The binder covers a face of β-strands on a DUF7352 domain-containing protein from Oceanospirillaceae, along with neighbouring loops and the end of the chain. It is an 85-residue minibinder that meets this surface with two helices.

Target sequence: MNAIHKYRLEVSDSTNTLQLKEGYRVVRFEYLVAEKGLFMWVEEPLRADVPTCEAAFRVAMTGKPVAMSYEYLDTALDPFGPEAYHLFRVETERQVQSGPEPKLVHHQAA

Starting binder: SEEIRELEEEWAMQKEYYPRQKRLLKSLMRYAKREYEEAKAAGDKRRMKQYLRWYETAKRKYKRLIRQFAEAKREYRRRMRELSQ

Predicted complex (target, then binder):
Amino acid sequence: MNAIHKYRLEVSDSTNTLQLKEGYRVVRFEYLVAEKGLFMWVEEPLRADVPTCEAAFRVAMTGKPVAMSYEYLDTALDPFGPEAYHLFRVETERQVQSGPEPKLVHHQAA
Amino acid sequence: SEEIRELEEEWAMQKEYYPRQKRLLKSLMRYAKREYEEAKAAGDKRRMKQYLRWYETAKRKYKRLIRQFAEAKREYRRRMRELSQ
């Protein structure tokens, strides 16, 4: 048995860190006008024997640098402006303890 | 009537919104396709997979947007007929 939970995410150079059930799946990423923000919907197991894990996400506007290791998940559009926001999964299992932010080498301009 | 005026204003906003989002999604598809081709030329299979997902995501949203615009137009026309009787 699974449930879908909604999480607010921030657009910034930093990561959004959440505690999610192992086996979670990101289902939707959208800008909500009424709440003036970006939200991620995540399907999560409800079983009590499923542990939580730390999951990290980055939201970046088009053209902003992101580390090459990030996994692209989805894009949300601002309904009132020209902005597009891109959702990435930041962490693989290993990198927990020291995370000097990666410095991106090039700006992405078309 | 005030209801007609409000409906016309709502439709006017939708006529600006949907073409703007369409242009944005098309530009995202072009961007992702270009990045995919560059990754392919560099032999970077990981980035190829990433930008293919990006392209297909934008394409799916584009198709949905086209359907939503057609529905908005039909809804506007229907409500205008009802209010104009």

The structures here are predictions, and every verdict on binding is computed from their interfaces rather than measured. Each step mutates the parent sequence, the best binder so far, and is compared with it.

## Step 1: Lys61

Mutating lysine 61 to methionine, in the binder's second helix, is computed to be unfavorable. The side chain stays long but loses its positive charge. Neither the starting binder nor the variant can be placed reliably on the target, so no contact explains the result.

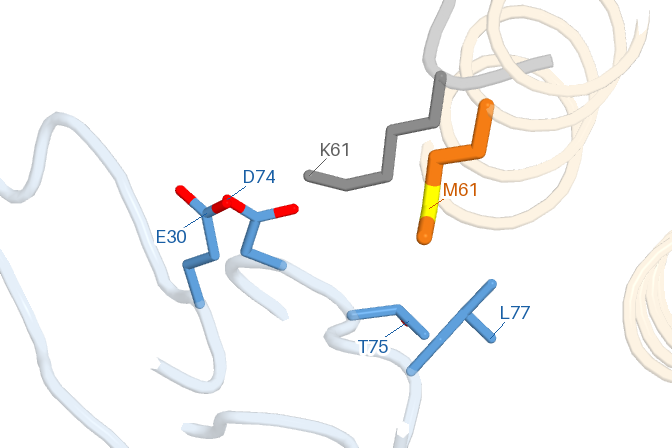
Lysine 61 (gray) to methionine (orange), with target Glu30, Asp74, Thr75 and Leu77 in blue. Here and below, any dashes link polar atoms that lie close in one sampled model; only those that persist from model to model count as bonds in the text.

## Step 2: Glu35 and Thr57

With glutamate 35 to phenylalanine and threonine 57 to serine, computed binding goes down. The first helix trades a charge for an aromatic ring, and the second loses a methyl group. The binding mode remains uncertain, and neither mutation can be singled out.

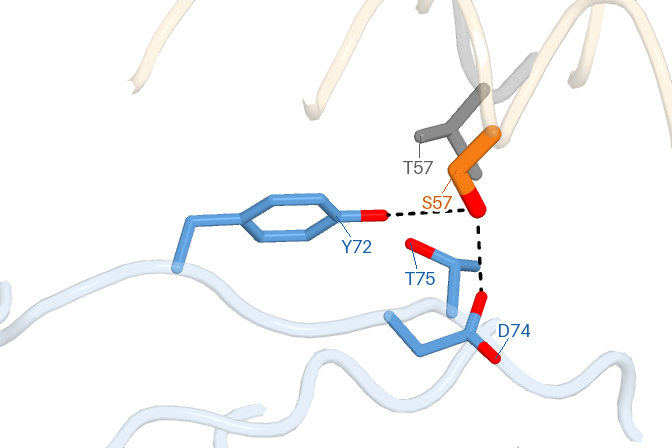
Threonine 57 to serine, with target Tyr72, Asp74 and Thr75.

## Step 3: Leu28 and Arg46

Leucine 28 to serine, paired with arginine 46 to leucine, is predicted to diminish binding. The first helix loses a hydrophobic side chain and the second gains one, but without a dependable complex the cause is unknown.

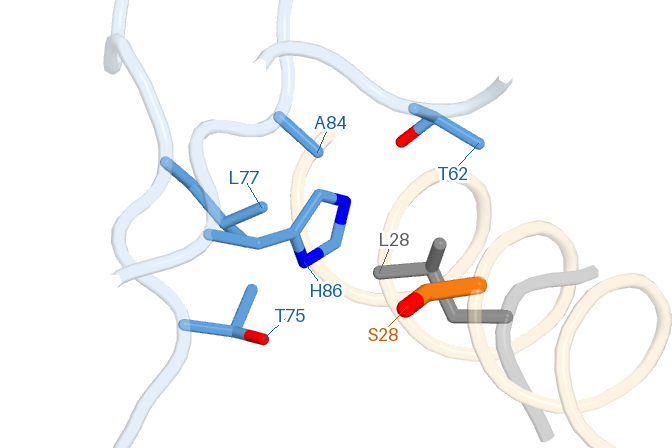
Leucine 28 to serine, with target Thr75, Ala84 and His86.

## Step 4: Glu35

Glutamate 35 to aspartate lowers computed binding. It keeps the negative charge on a side chain one carbon shorter. Again there are no trustworthy contacts to interpret, and the starting binder remains the parent sequence.

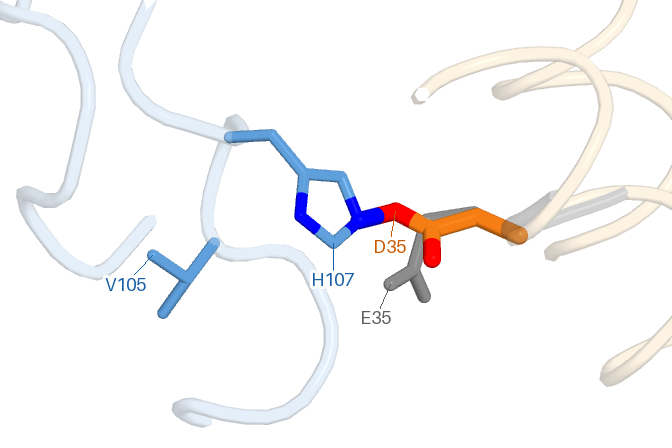
Glutamate 35 to aspartate, with target Val105 and His107 and the old binder overlaid on the new pose.

## Step 5: Tyr17 and Leu25

Together, tyrosine 17 to valine and leucine 25 to tryptophan are predicted to boost binding. The binder now settles into a defined position, with both new residues on the contact face of the first helix. Val17 rests on target Pro79, while Trp25 lies against target Thr75 and Leu77.

A compact hydrophobic group plausibly suits the proline ring, and a broad indole can cover two strand residues at once. Either mutation could be responsible, and both are carried forward.

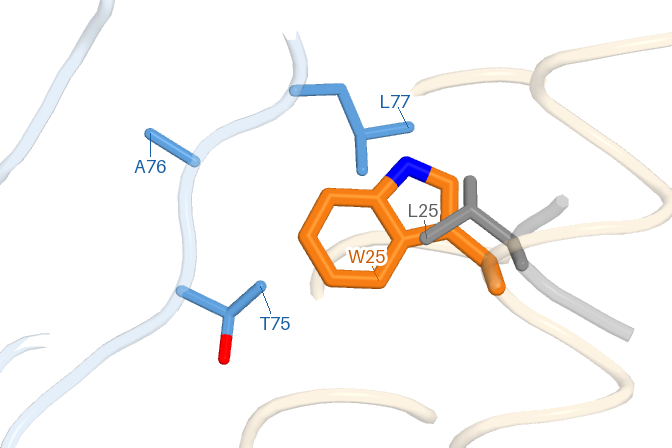
Leucine 25 to tryptophan, with target Thr75, Ala76 and Leu77.

## Step 6: Gln21

Changing glutamine 21 to tryptophan is computed to be unfavorable. Gln21 sits between Val17 and Trp25 on the first helix and leans on target Leu77. With tryptophan, the binder's placement becomes uncertain, perhaps because another large ring does not fit. Glutamine stays.

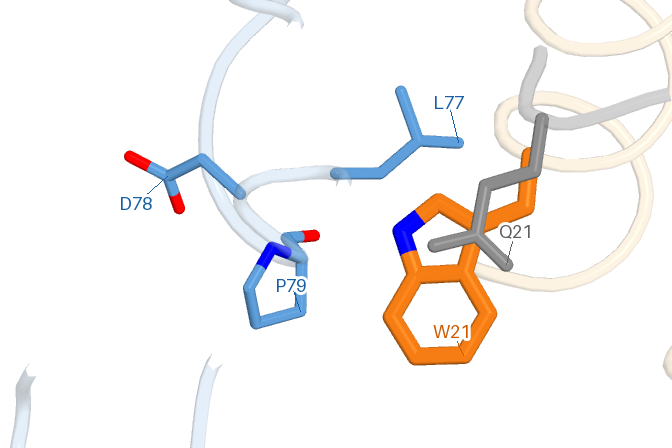
Glutamine 21 to tryptophan, with target Leu77, Asp78 and Pro79.

## Step 7: Gln50 and Lys61

After glutamine 50 to histidine and lysine 61 to phenylalanine, computed binding goes down sharply. In the parent sequence, Gln50 hydrogen-bonds to the backbone of target Tyr70. Lys61 forms salt bridges with target Glu30 and Asp74 and hydrogen-bonds to the target backbone at Phe29 and Thr75.

The variant has no reliable binding mode. Phenylalanine can make none of lysine's polar bonds, which is a likely cause, although the histidine may contribute.

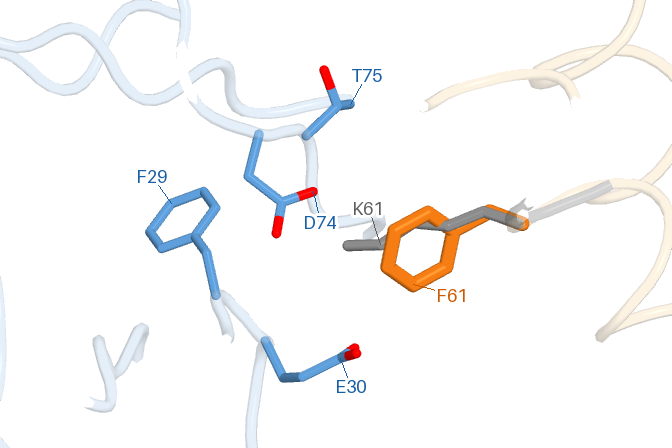
Lysine 61 to phenylalanine, overlaid on the earlier design's pose, with target Phe29, Glu30, Asp74 and Thr75.

## Step 8: Ser27 and Tyr31

Serine 27 to leucine with tyrosine 31 to asparagine leaves computed binding about level. Neither original residue, both in the first helix, has a consistent target contact at this stage. Leu27 now meets target Ala110, while Asn31 only grazes target His107 and Gln108. Binder Leu24 and Arg53 also reach target Ala110 and Leu73, respectively. These extra contacts bring no clear benefit, and the parent sequence is retained.

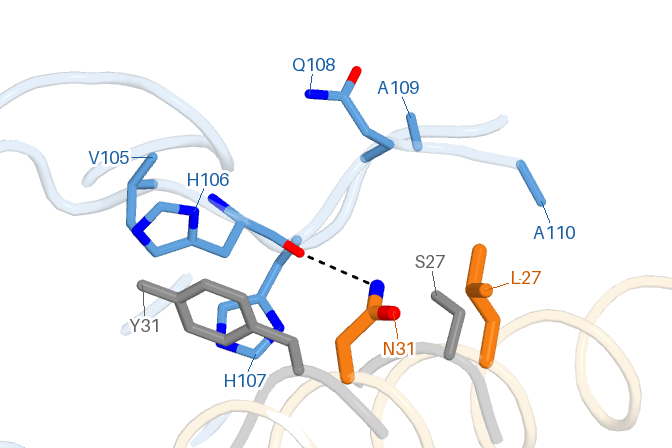
Serine 27 to leucine and tyrosine 31 to asparagine, with target Val105 through Ala110.

## Step 9: Met13 and Leu28

The combination of methionine 13 to phenylalanine and leucine 28 to phenylalanine is computed to be favorable. Both lie in the first helix. Position 13 touches target Phe80 before and after, now with a ring of its own. Leu28 reaches only target His86, whereas Phe28 spans Thr75, Ala84 and His86, suggesting fuller coverage of the strands.

Elsewhere, binder Arg46 picks up target Ser69 and binder Arg53 meets target Leu73, while binder Trp54 loses target Phe88. Both mutations are kept, though their separate contributions are unknown.

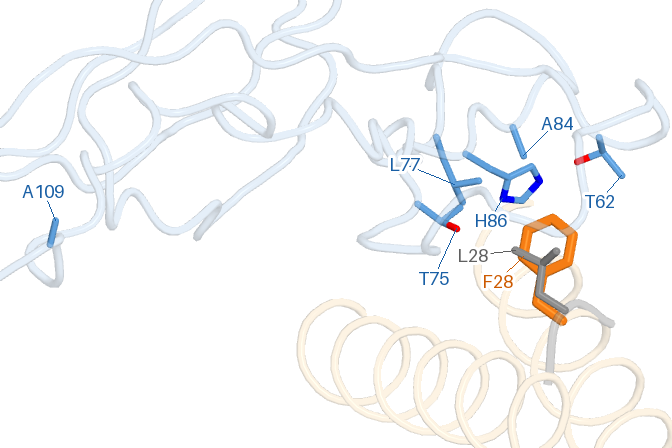
Leucine 28 to phenylalanine, with target Thr75, Ala84, His86 and Ala109.

## Step 10: Arg64

Arginine 64 to tryptophan is predicted to diminish binding greatly. From the second helix, Arg64 forms a salt bridge with target Glu30, though it also lies near the like-charged target Arg28. With the neutral ring, the binder no longer docks convincingly. The salt bridge may be worth more than any relief from repulsion, or the indole may be too bulky.

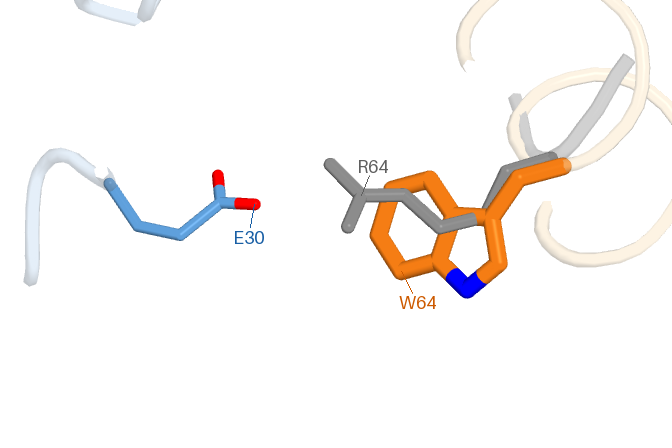
Arginine 64 to tryptophan, overlaid on the earlier design's pose, with target Glu30.

## Step 11: Gln21

Glutamine 21 to valine sends computed binding steeply down. The parent sequence holds Gln21 against target Leu77, but the variant has no well-defined position. Since both a larger and a smaller hydrophobic residue fare worse here, glutamine's slender reach or its polar tip may be what matters.

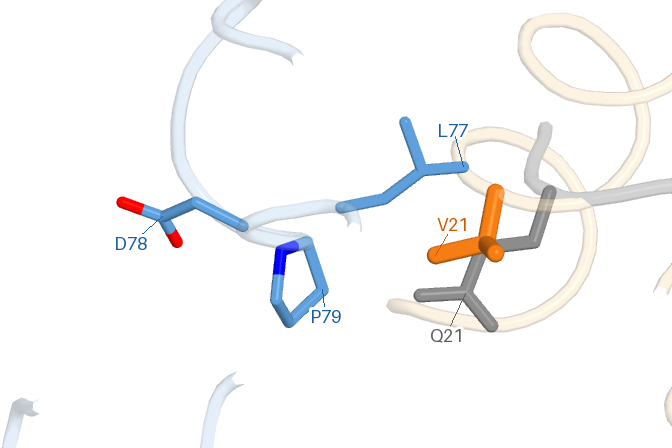
Glutamine 21 to valine, with target Leu77, Asp78 and Pro79.

## Step 12: Gln50

On mutating glutamine 50 to asparagine, computed binding goes up. In the current parent sequence, Gln50 only brushes target Tyr70, Tyr72 and Phe88. Asn50 sits against Tyr72 and hydrogen-bonds to its backbone, and binder Trp54, one turn along the second helix, regains target Phe88. The shorter side chain seems to hold its amide at a better distance from the strand. Asn50 joins the parent sequence.

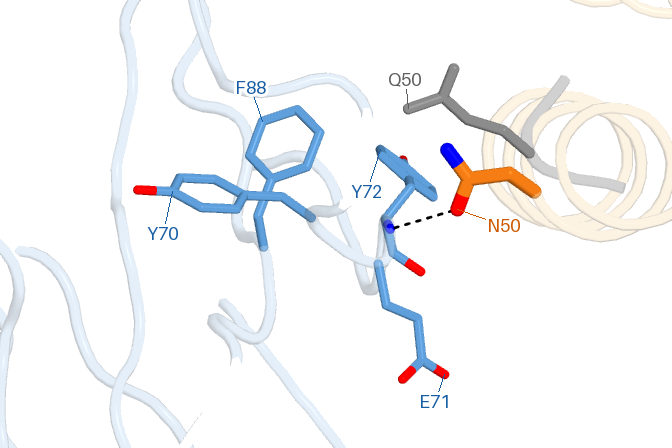
Glutamine 50 to asparagine, with target Tyr70, Glu71, Tyr72 and Phe88.

## Step 13: Tyr31

Tyrosine 31 to methionine is predicted to boost binding. By now, Tyr31 both touches target His107 and hydrogen-bonds to it. Met31 keeps the touch without the bond, so the contacts alone do not explain the gain. A flexible side chain may simply adapt better to the target's tail. The mutation is carried forward.

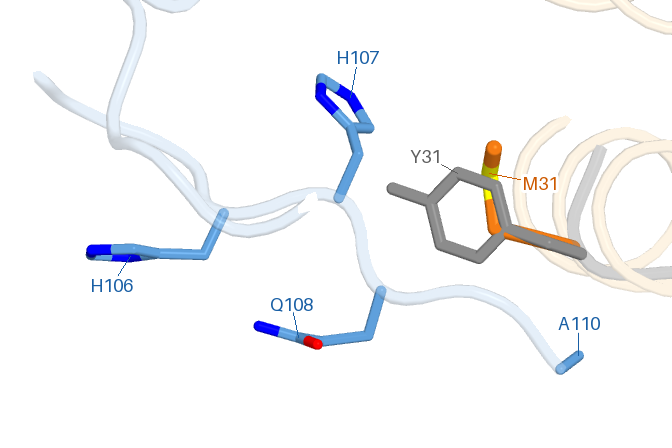
Tyrosine 31 to methionine, with target His106, His107, Gln108 and Ala110.

## Step 14: Arg46

Switching arginine 46 to glutamate is computed to be roughly neutral. Arg46, in the second helix, now hydrogen-bonds to the backbone of target Met68, whereas Glu46 finds no lasting partner. Binder Glu35 gains a contact with target His107, which might offset the loss. The mutation is not adopted.

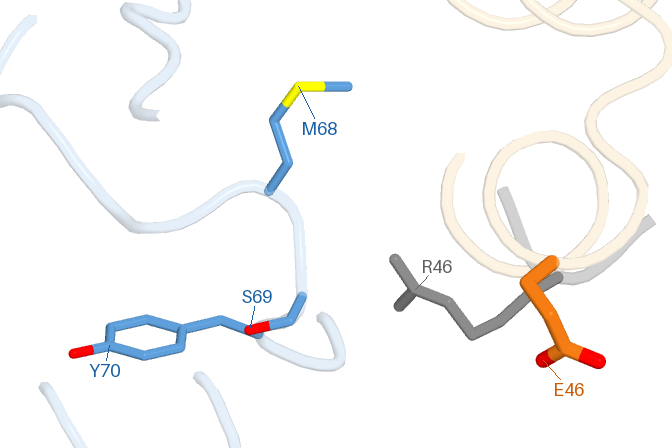
Arginine 46 to glutamate, with target Met68, Ser69 and Tyr70.

## Step 15: Arg46

With arginine 46 to methionine, computed binding is essentially unchanged. The bond to target Met68 disappears again, this time with no new contact elsewhere. Positive, negative and neutral residues perform alike, so that bond probably contributes little. Arginine remains.

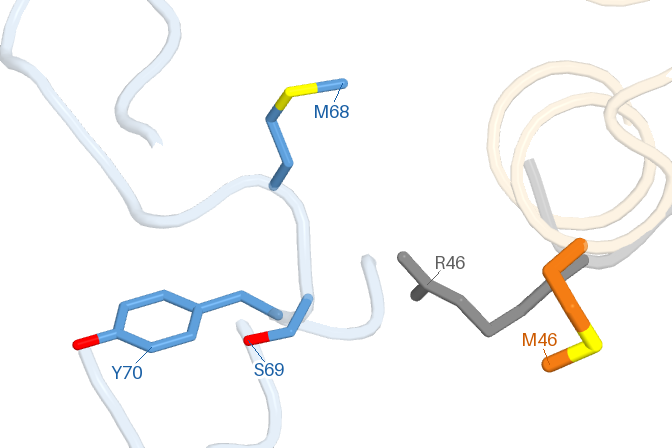
Arginine 46 to methionine, with target Met68, Ser69 and Tyr70.

## Step 16: Phe13 and Trp54

Phenylalanine 13 to glutamate plus tryptophan 54 to methionine is computed to be strongly unfavorable. Glu13 still touches target Phe80, but brings a charge to a hydrophobic ring. Trp54 contacts target Tyr72, His86, Phe88 and His107, of which Met54 retains only Tyr72. Losing the indole from this aromatic cluster is a plausible cause, though the two mutations are not tested separately. Neither is kept.

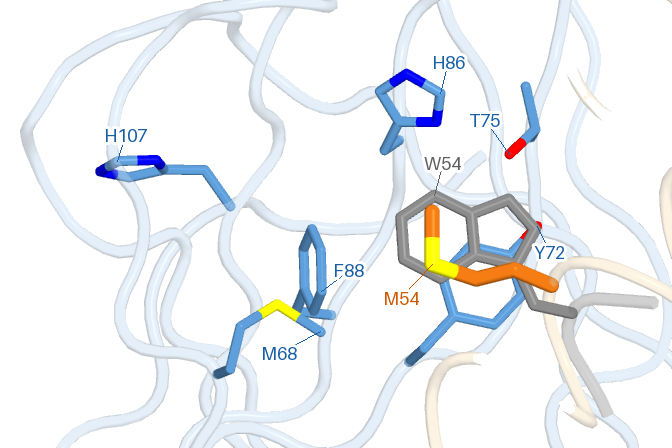
Tryptophan 54 to methionine, with target Tyr72, His86, Phe88 and His107.

## The resulting binder

The best design comes from step 13. It carries Phe13, Val17, Trp25, Phe28, Met31 and Asn50 as its mutations, has a confidently modelled interface, and is predicted to bind far better than the starting binder.

Final sequence: SEEIRELEEEWAFQKEVYPRQKRLWKSFMRMAKREYEEAKAAGDKRRMKNYLRWYETAKRKYKRLIRQFAEAKREYRRRMRELSQ

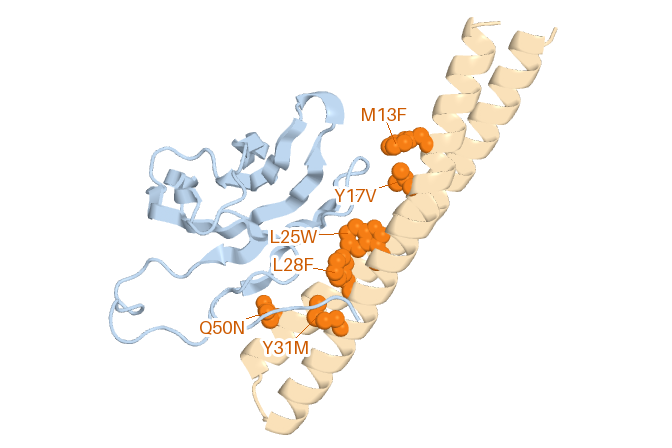
The final complex, with the target in pale blue, the binder in pale orange and side chains that differ from the start as orange spheres.

## What this target wants

Along the first helix, the predictions favor a mostly hydrophobic face. Binder Phe13 and Val17 meet the target loop at Phe80 and Pro79, while the rings of Trp25 and Phe28 cover target Thr75, Leu77, Ala84 and His86. These residues arrive in pairs, so their individual worth is uncertain. Single mutations support flexible methionine over tyrosine at 31, and glutamine over tryptophan or valine at 21.

Along the second helix, they favor a short amide at 50 for the backbone of target Tyr72, and probably a large aromatic at 54 for the target's cluster of rings. Positive side chains are preferred at 61 and 64, facing the acidic patch formed by target Glu30 and Asp74. Position 46 tolerates very different side chains.

The predictions argue against making 61 or 64 hydrophobic, and against combining a charge at 13 with a smaller residue at 54. Hydrophobic side chains appear to help where they meet nonpolar surface, while the acidic patch and exposed backbone call for polar partners.